The target was Ptr1, a helix-turn-helix transcriptional regulator from Alphaproteobacteria, and the binder was a 74-residue helical minibinder.

Target sequence: MKIILDQLDRTLLQELSRNARLSWRELASLTDVSAPTVRDRIKRLEDTGVITGFGVELSPIELGYTLEAIVRFKPFPGKVYLLAEKIIMSDRIVQCDKVTGEDAFVARMLLKDISELDGLLEDFSTHASTQTAIVKSSPVRMRPPPLD

Starting binder: MSEEEEVVEKILRQARRYVRHNPDEARGLLPFAREMVEELLEDGLISEEFARRALREIRRLEEEARRRLRRRRQ

Modelled complex:
Amino acid sequence: MKIILDQLDRTLLQELSRNARLSWRELASLTDVSAPTVRDRIKRLEDTGVITGFGVELSPIELGYTLEAIVRFKPFPGKVYLLAEKIIMSDRIVQCDKVTGEDAFVARMLLKDISELDGLLEDFSTHASTQTAIVKSSPVRMRPPPLD
Amino acid sequence: MSEEEEVVEKILRQARRYVRHNPDEARGLLPFAREMVEELLEDGLISEEFARRALREIRRLEEEARRRLRRRRQ
């Protein structure tokens, strides 16, 4: 699908990415257009799938998850989809991609402390070997792609 | 039902829950489920009848997820 964004679209997306609680009136003031115009544009961006939804951002640390692990799963032969089921059902895995190359899945897992790691990985041990790195820092968090 | 068909059913059950409660999360799971069904069918590990039924349900869940996301915006 190819979507062409004009400058108003880009500004609305940028402002909403910084604060999704901005009202149509507040957005209209920031963009010098009418609130009905803002409403119609946001609706179009949602209908075309450019805006996929609105949500809240949570702090894992404030929820007790003091560490994040990057886990690379290499499924044993014939176990790809059994492994996938385990990954999908694990509530500690907050992101997972099936990737090309030798490793089949790369996941981000939340830990309350390092002592949980071995127990959490054991759930997968009959389906995959794993390589695990603890996240030291995150200089870039998920953010909007370029809009141009 | 084969082991692979059981895995598909478990993943579809999770997708149904996501569509009902967390439709944003269904957006990643449903394309993966489609890929899984298609690959398993190509490899002969699930029946054609099972695959057809699963793909039909995946399409239905994708449409329902889109409807729920539209309602949340209103």
């Amino acid at each position: 699908m190819k979507i062409i964004l004009d400058q108003l679209d880009r500004t609305l997306l940028q402002e909403l990415s910084r604060n999704a609680r901005l009202s149509w009136r507040e957005l209209a003031s920031l963009t010098d257009v009418s609130a009905p115009t803002v409403r119609d544009r946001i609706k179009r961006l949602e209908d075309t799938g450019v805006i996929t939804g609105f949500g809240v951002e949570l702090s894992p640390i404030e929820l007790g998850y003091t560490l994040e692990a990057i886990v690379r799963f290499k499924p044993f032969p014939g176990k790809v989809y059994l492994l996938a089921e385990k990954i999908i059902m694990s509530d500690r895995i907050v992101q997972c991609d099936k990737v090309t190359g030798e490793d089949a899945f790369v996941a981000r897992m939340l830990l309350k402390d390092i002592s949980e790691l071995d127990g959490l990985l054991e759930d997968f041990s009959t389906h995959a070997s794993t390589q695990t790195a603890i996240v030291k820092s995150s200089p870039v968090r998920m953010r909007p792609p370029p809009l141009d | 039902m084969s082991e692979e068909e059981e895995v598909v059913e478990k993943i579809l059950r999770q997708a149904r829950r996501y569509v009902r409660h967390n439709p944003d999360e269904a957006r990643g799971l449903l394309p993966f489920a489609r890929e899984m069904v298609e690959e398993l069918l190509e490899d002969g590990l699930i029946s054609e009848e099972f695959a057809r039924r699963a793909l039909r349900e995946i399409r239905r869940l994708e449409e329902e997820a889109r409807r729920r996301l539209r309602r949340r915006r209103q």

The target site comprised a helical stretch (Y81, L82, A84, E85, I88, M89), strand residues K98 and F105, the T52–G55 loop and D47 on another helix. All structures and binding outcomes here were computed, and none was checked by experiment.

## Step 1: E39D

The complex between the target and the E39D variant was predicted to be about as tight as the starting one. The starting binder had no reliable placement on the target. The shorter aspartate, on binder helix 2, lay against target Y81 and hydrogen-bonded to it, but this brought no clear gain and the swap was not kept.

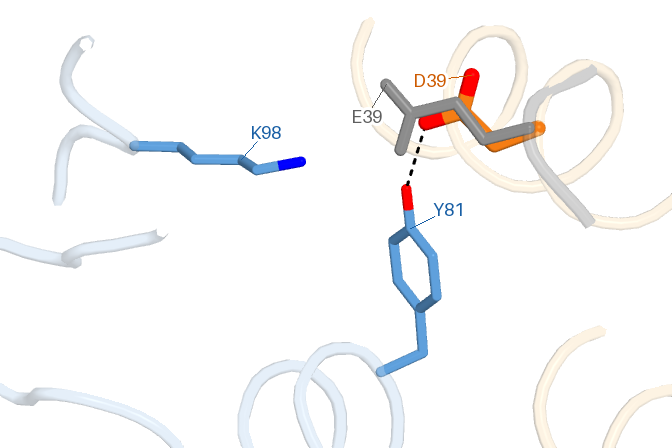
E39D with target Y81 and K98, showing the old side chain in gray, the new one in orange and target residues in blue. Each close-up shows one of several predicted models, with close polar atoms joined by dashes; the discussion ignores those that don't recur across predictions.

## Step 2: F32V

Our calculations indicated that F32V disfavored complex formation. It replaced an aromatic ring on helix 2 with a small branched side chain, possibly giving up useful hydrophobic surface, though neither design docked convincingly enough to tell. F32 stayed.

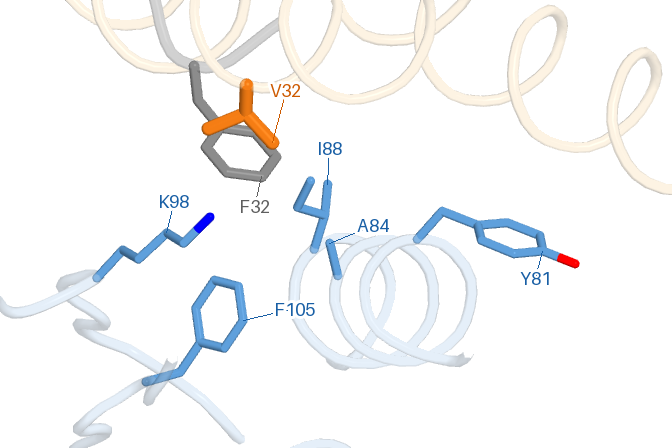
F32V with target Y81, A84, I88, K98 and F105.

## Step 3: E39L

Following E39L, the complex showed impaired predicted binding, and the placement remained uncertain. Unlike the tolerated aspartate, leucine has no charge and cannot hydrogen-bond through its side chain, which hinted that position 39 preferred an acid. The swap was dropped.

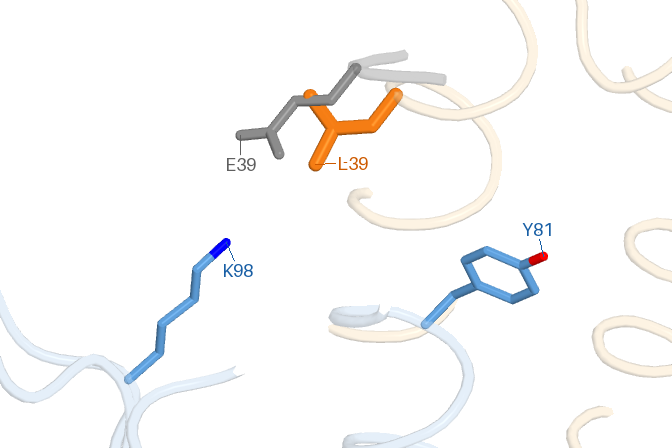
E39L with target Y81 and K98.

## Step 4: E3S/D24E/E35D

Our model estimated that E3S/D24E/E35D diminished binding. The swaps removed a charge from helix 1, lengthened one acid on helix 2 and shortened another. No dependable pose emerged to explain the loss, and all were discarded.

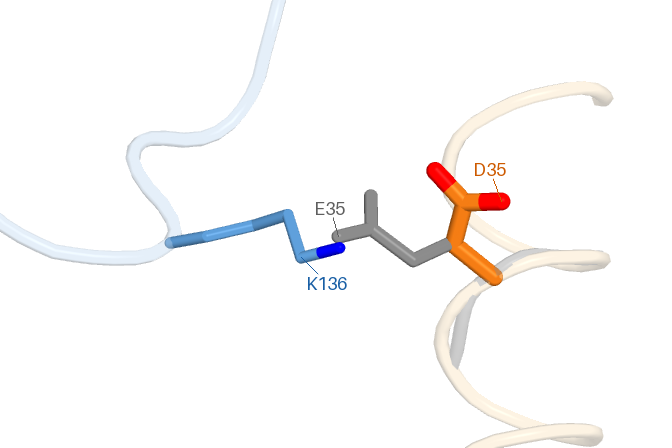
E35D with target K136, the old binder overlaid on the new pose.

## Step 5: I11Y/R17N/M36L

Following I11Y/R17N/M36L, the modelled complex was less stable. Helix 1 gained a bulky ring and lost a positive charge, while helix 2 traded a flexible methionine for a branched leucine. With the docking still unresolved, no single swap could be blamed, and the starting binder remained the best design so far.

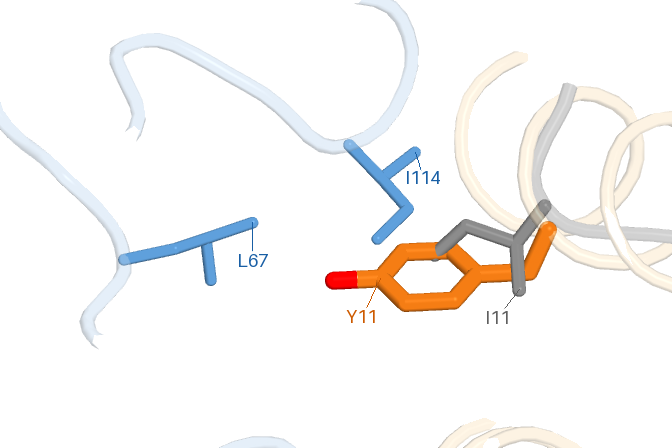
I11Y with target L67 and I114, the old binder overlaid on the new pose.

## Step 6: L40M

The sequence containing L40M was predicted to bind far more tightly. The binder now took up a well-defined position, with M40 on helix 2 packed against target Y81. Methionine is unbranched and flexible, and its sulfur pairs well with aromatic rings, so it may have fitted the tyrosine where leucine could not. This became the best design so far.

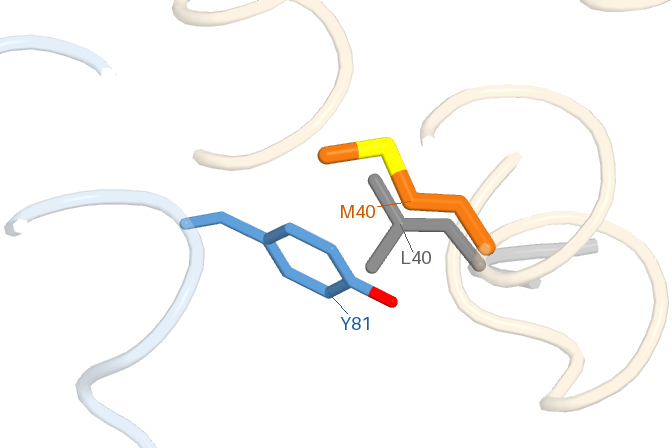
L40M with target Y81.

## Step 7: M36A

The M36A variant was predicted to bind less tightly than the best design so far. Alanine still touched target Y81, as methionine had, and binder F32 gained contact with that ring, but binder E39 lost its salt bridge to target K98. The longer side chain probably helped seat helix 2, and M36 was retained.

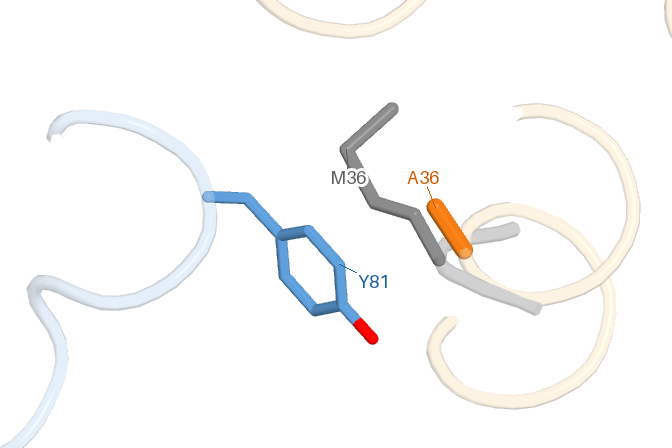
M36A with target Y81.

## Step 8: R70Y

Our calculations indicated that R70Y was roughly neutral toward complex formation. On helix 3, arginine had packed against target D47 and formed a salt bridge with it, whereas tyrosine hydrogen-bonded to target K43. One polar contact apparently made up for the other, and R70 stayed.

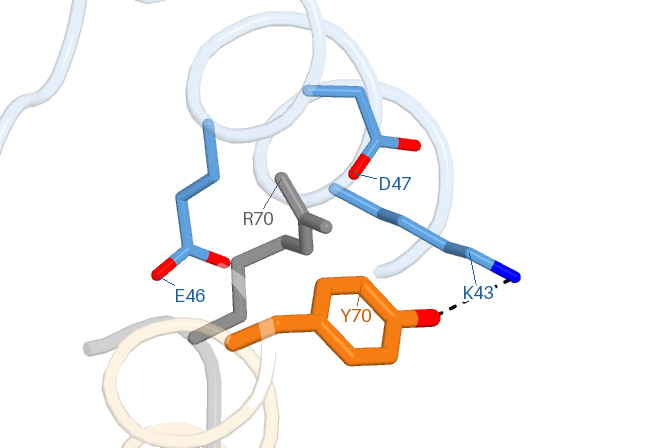
R70Y with target K43, E46 and D47.

## Step 9: D24R

Following D24R, the complex showed improved predicted binding. The aspartate on helix 2 had only grazed target T52. Arginine lay along G53 and F54 and hydrogen-bonded to the F54 backbone. Its reach and hydrogen-bond donors likely suited this loop, where glycine leaves the main chain accessible. The swap joined L40M in the best design so far.

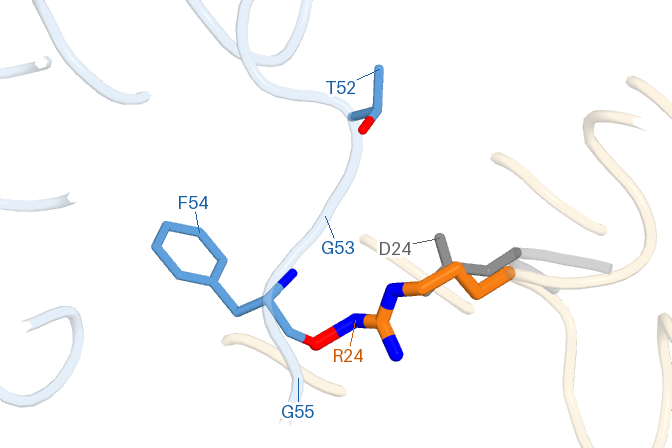
D24R with target T52, G53, F54 and G55.

## Step 10: V7L/F32W/M36R

Our model estimated that V7L/F32W/M36R sharply diminished binding, and the binder lost its defined pose. Binder V7 had packed against target Y81, L82 and E85, F32 against A84, I88, K98 and F105, and M36 against Y81. Larger side chains may have crowded this largely hydrophobic patch, or the new charge may have been unwelcome. The effects could not be separated, and none of the swaps was kept.

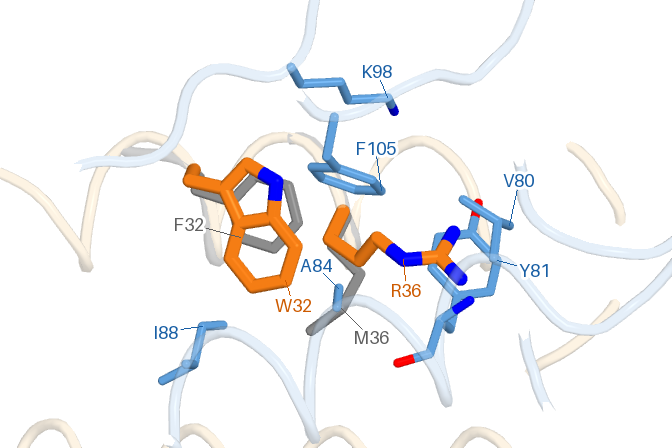
F32W and M36R with target V80, Y81, A84, I88, K98 and F105, the variant overlaid on the earlier design's pose.

## Step 11: I11L/M36I/E39P

Following I11L/M36I/E39P, the modelled complex was much less stable. L11 kept the contact with target I88 and added E85, and I36 still packed on Y81. Proline, however, only brushed Y81, forfeiting the glutamate's hydrogen bond to it and its salt bridge to K98, and may have distorted helix 2.

Elsewhere, binder V7 left Y81, while binder R70 came near the like-charged target K43. New contacts from R70 to target E46 and from binder R71 to the target L22 backbone did not compensate. Proline was a plausible culprit but was not tested alone, and the set was rejected.

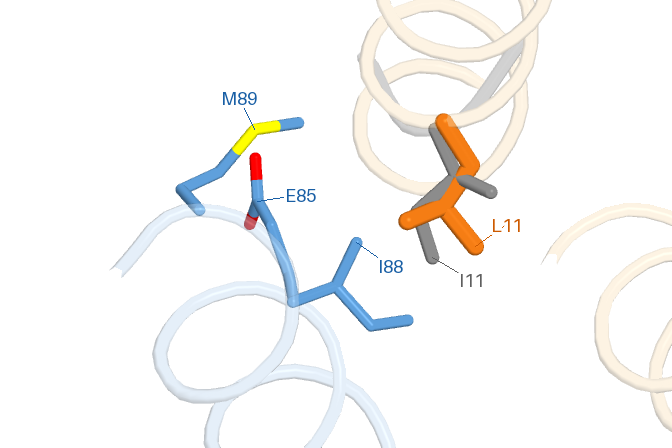
I11L with target E85, I88 and M89.

## Step 12: M36G

The sequence containing M36G was predicted to bind far more loosely. Glycine scarcely reached target Y81 and the binder shifted, with its F32 meeting Y81 and its E3 leaving target L82. The loss was greater than with alanine, plausibly because glycine offers no side chain and also weakens helices. M36 stayed.

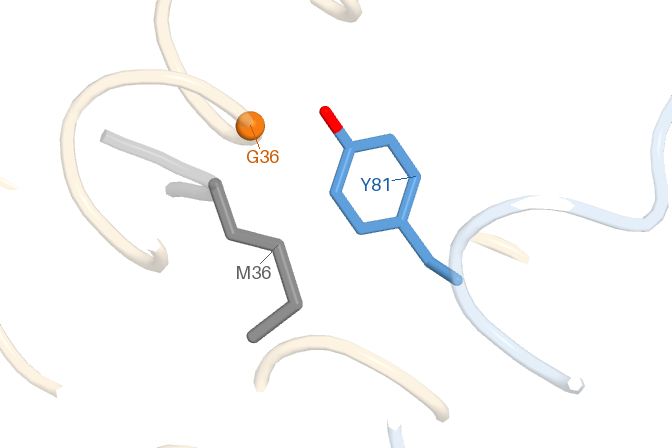
M36G with target Y81.

## Step 13: E48R

The E48R variant was predicted to bind about as tightly as the best design so far. Neither residue at this helix 3 position made lasting contact with the target, which probably explains why reversing the charge mattered little. It was not adopted.

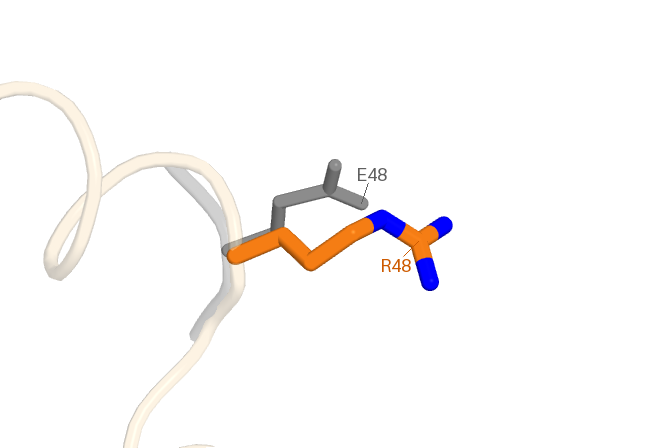
E48R, with no target residue near enough to draw.

## Step 14: K10R/L69V/R73H

Our calculations indicated that K10R/L69V/R73H favored complex formation. On helix 1, R10 preserved the lysine's packing and salt bridge with target E85, and binder I11 now touched E85 too. V69 on helix 3 grazed target G53 as well as T52, while H73 in the tail lost the arginine's faint contact with target E46. Arginine's broad charged group may have held E85 better, but no swap was isolated. All three entered the best design so far.

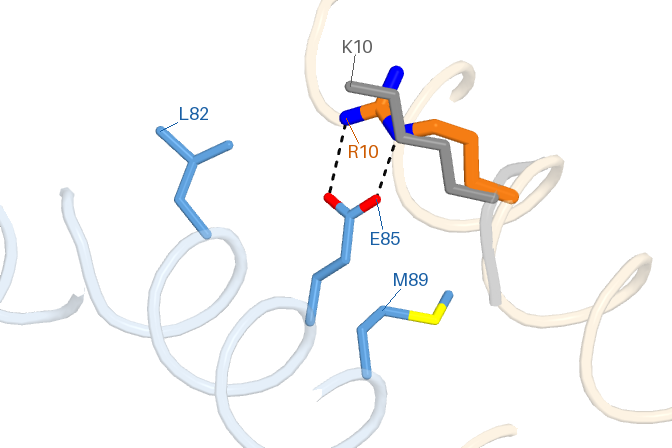
K10R with target L82, E85 and M89.

## Step 15: Q14K

Following Q14K, predicted binding was essentially unchanged. Both side chains packed from helix 1 against target M89, suggesting that the contact relied on their carbon stems more than their polar tips. Q14 was retained.

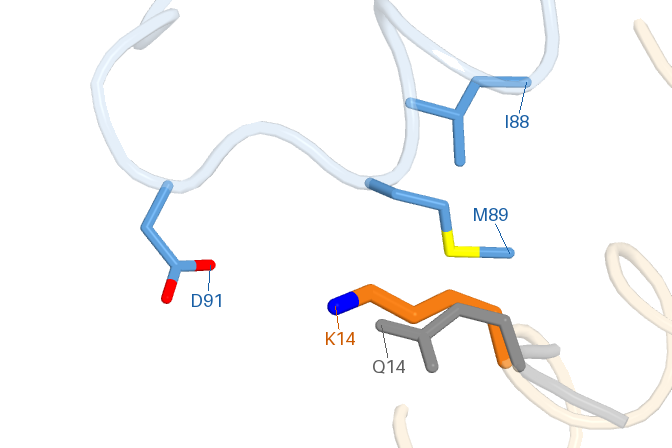
Q14K with target I88, M89 and D91.

## Step 16: R66K

Our model estimated that R66K made little difference to binding. The swap conserved a positive charge on helix 3, where neither residue engaged the target consistently, and it was not kept.

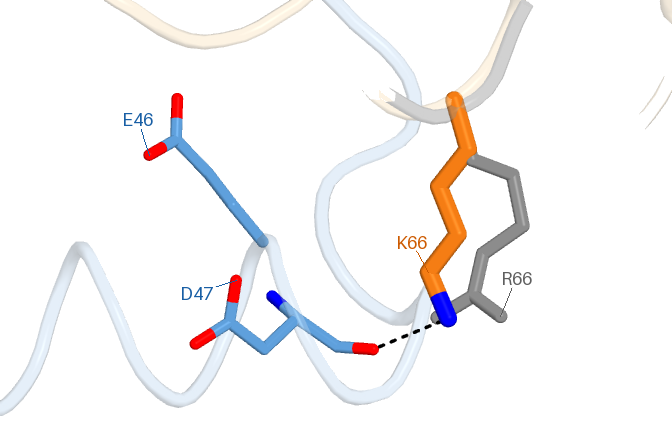
R66K with target E46 and D47.

## The final design

The best design overall came from step 14 and carried K10R/D24R/L40M/L69V/R73H. It had a confidently modelled interface and far better predicted binding than the start.

Final binder: MSEEEEVVERILRQARRYVRHNPREARGLLPFAREMVEEMLEDGLISEEFARRALREIRRLEEEARRRVRRRHQ

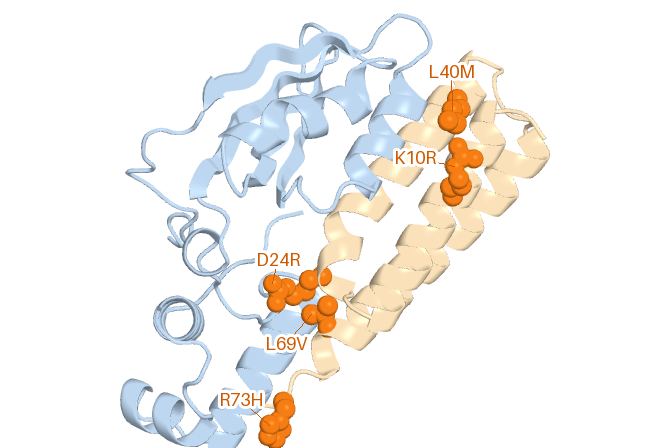
The final complex, with the target in pale blue, the binder in pale orange and side chains that differ from the start as orange spheres.

## What the target wanted

The predictions favored hydrophobic packing around target Y81, supplied by binder V7, M36 and M40, with methionine preferred at 36 and 40. Next to this, binder F32 covered target A84, I88 and F105, and binder I11 and L29 also met I88.

Polar contacts bordered that core. The favored design used binder acids E35 and E39 against target K98, with E39 also hydrogen-bonding to Y81, a basic residue at 10 against target E85, and arginine at 24 to reach the target F54 backbone. Binder positions 14, 48, 66 and 70 tolerated the swaps tried.

The predictions argued against shrinking binder F32 or M36 and against leucine at 39. Proline at 39 and added bulk or charge in the hydrophobic patch also looked best avoided, though that evidence came only from combined swaps.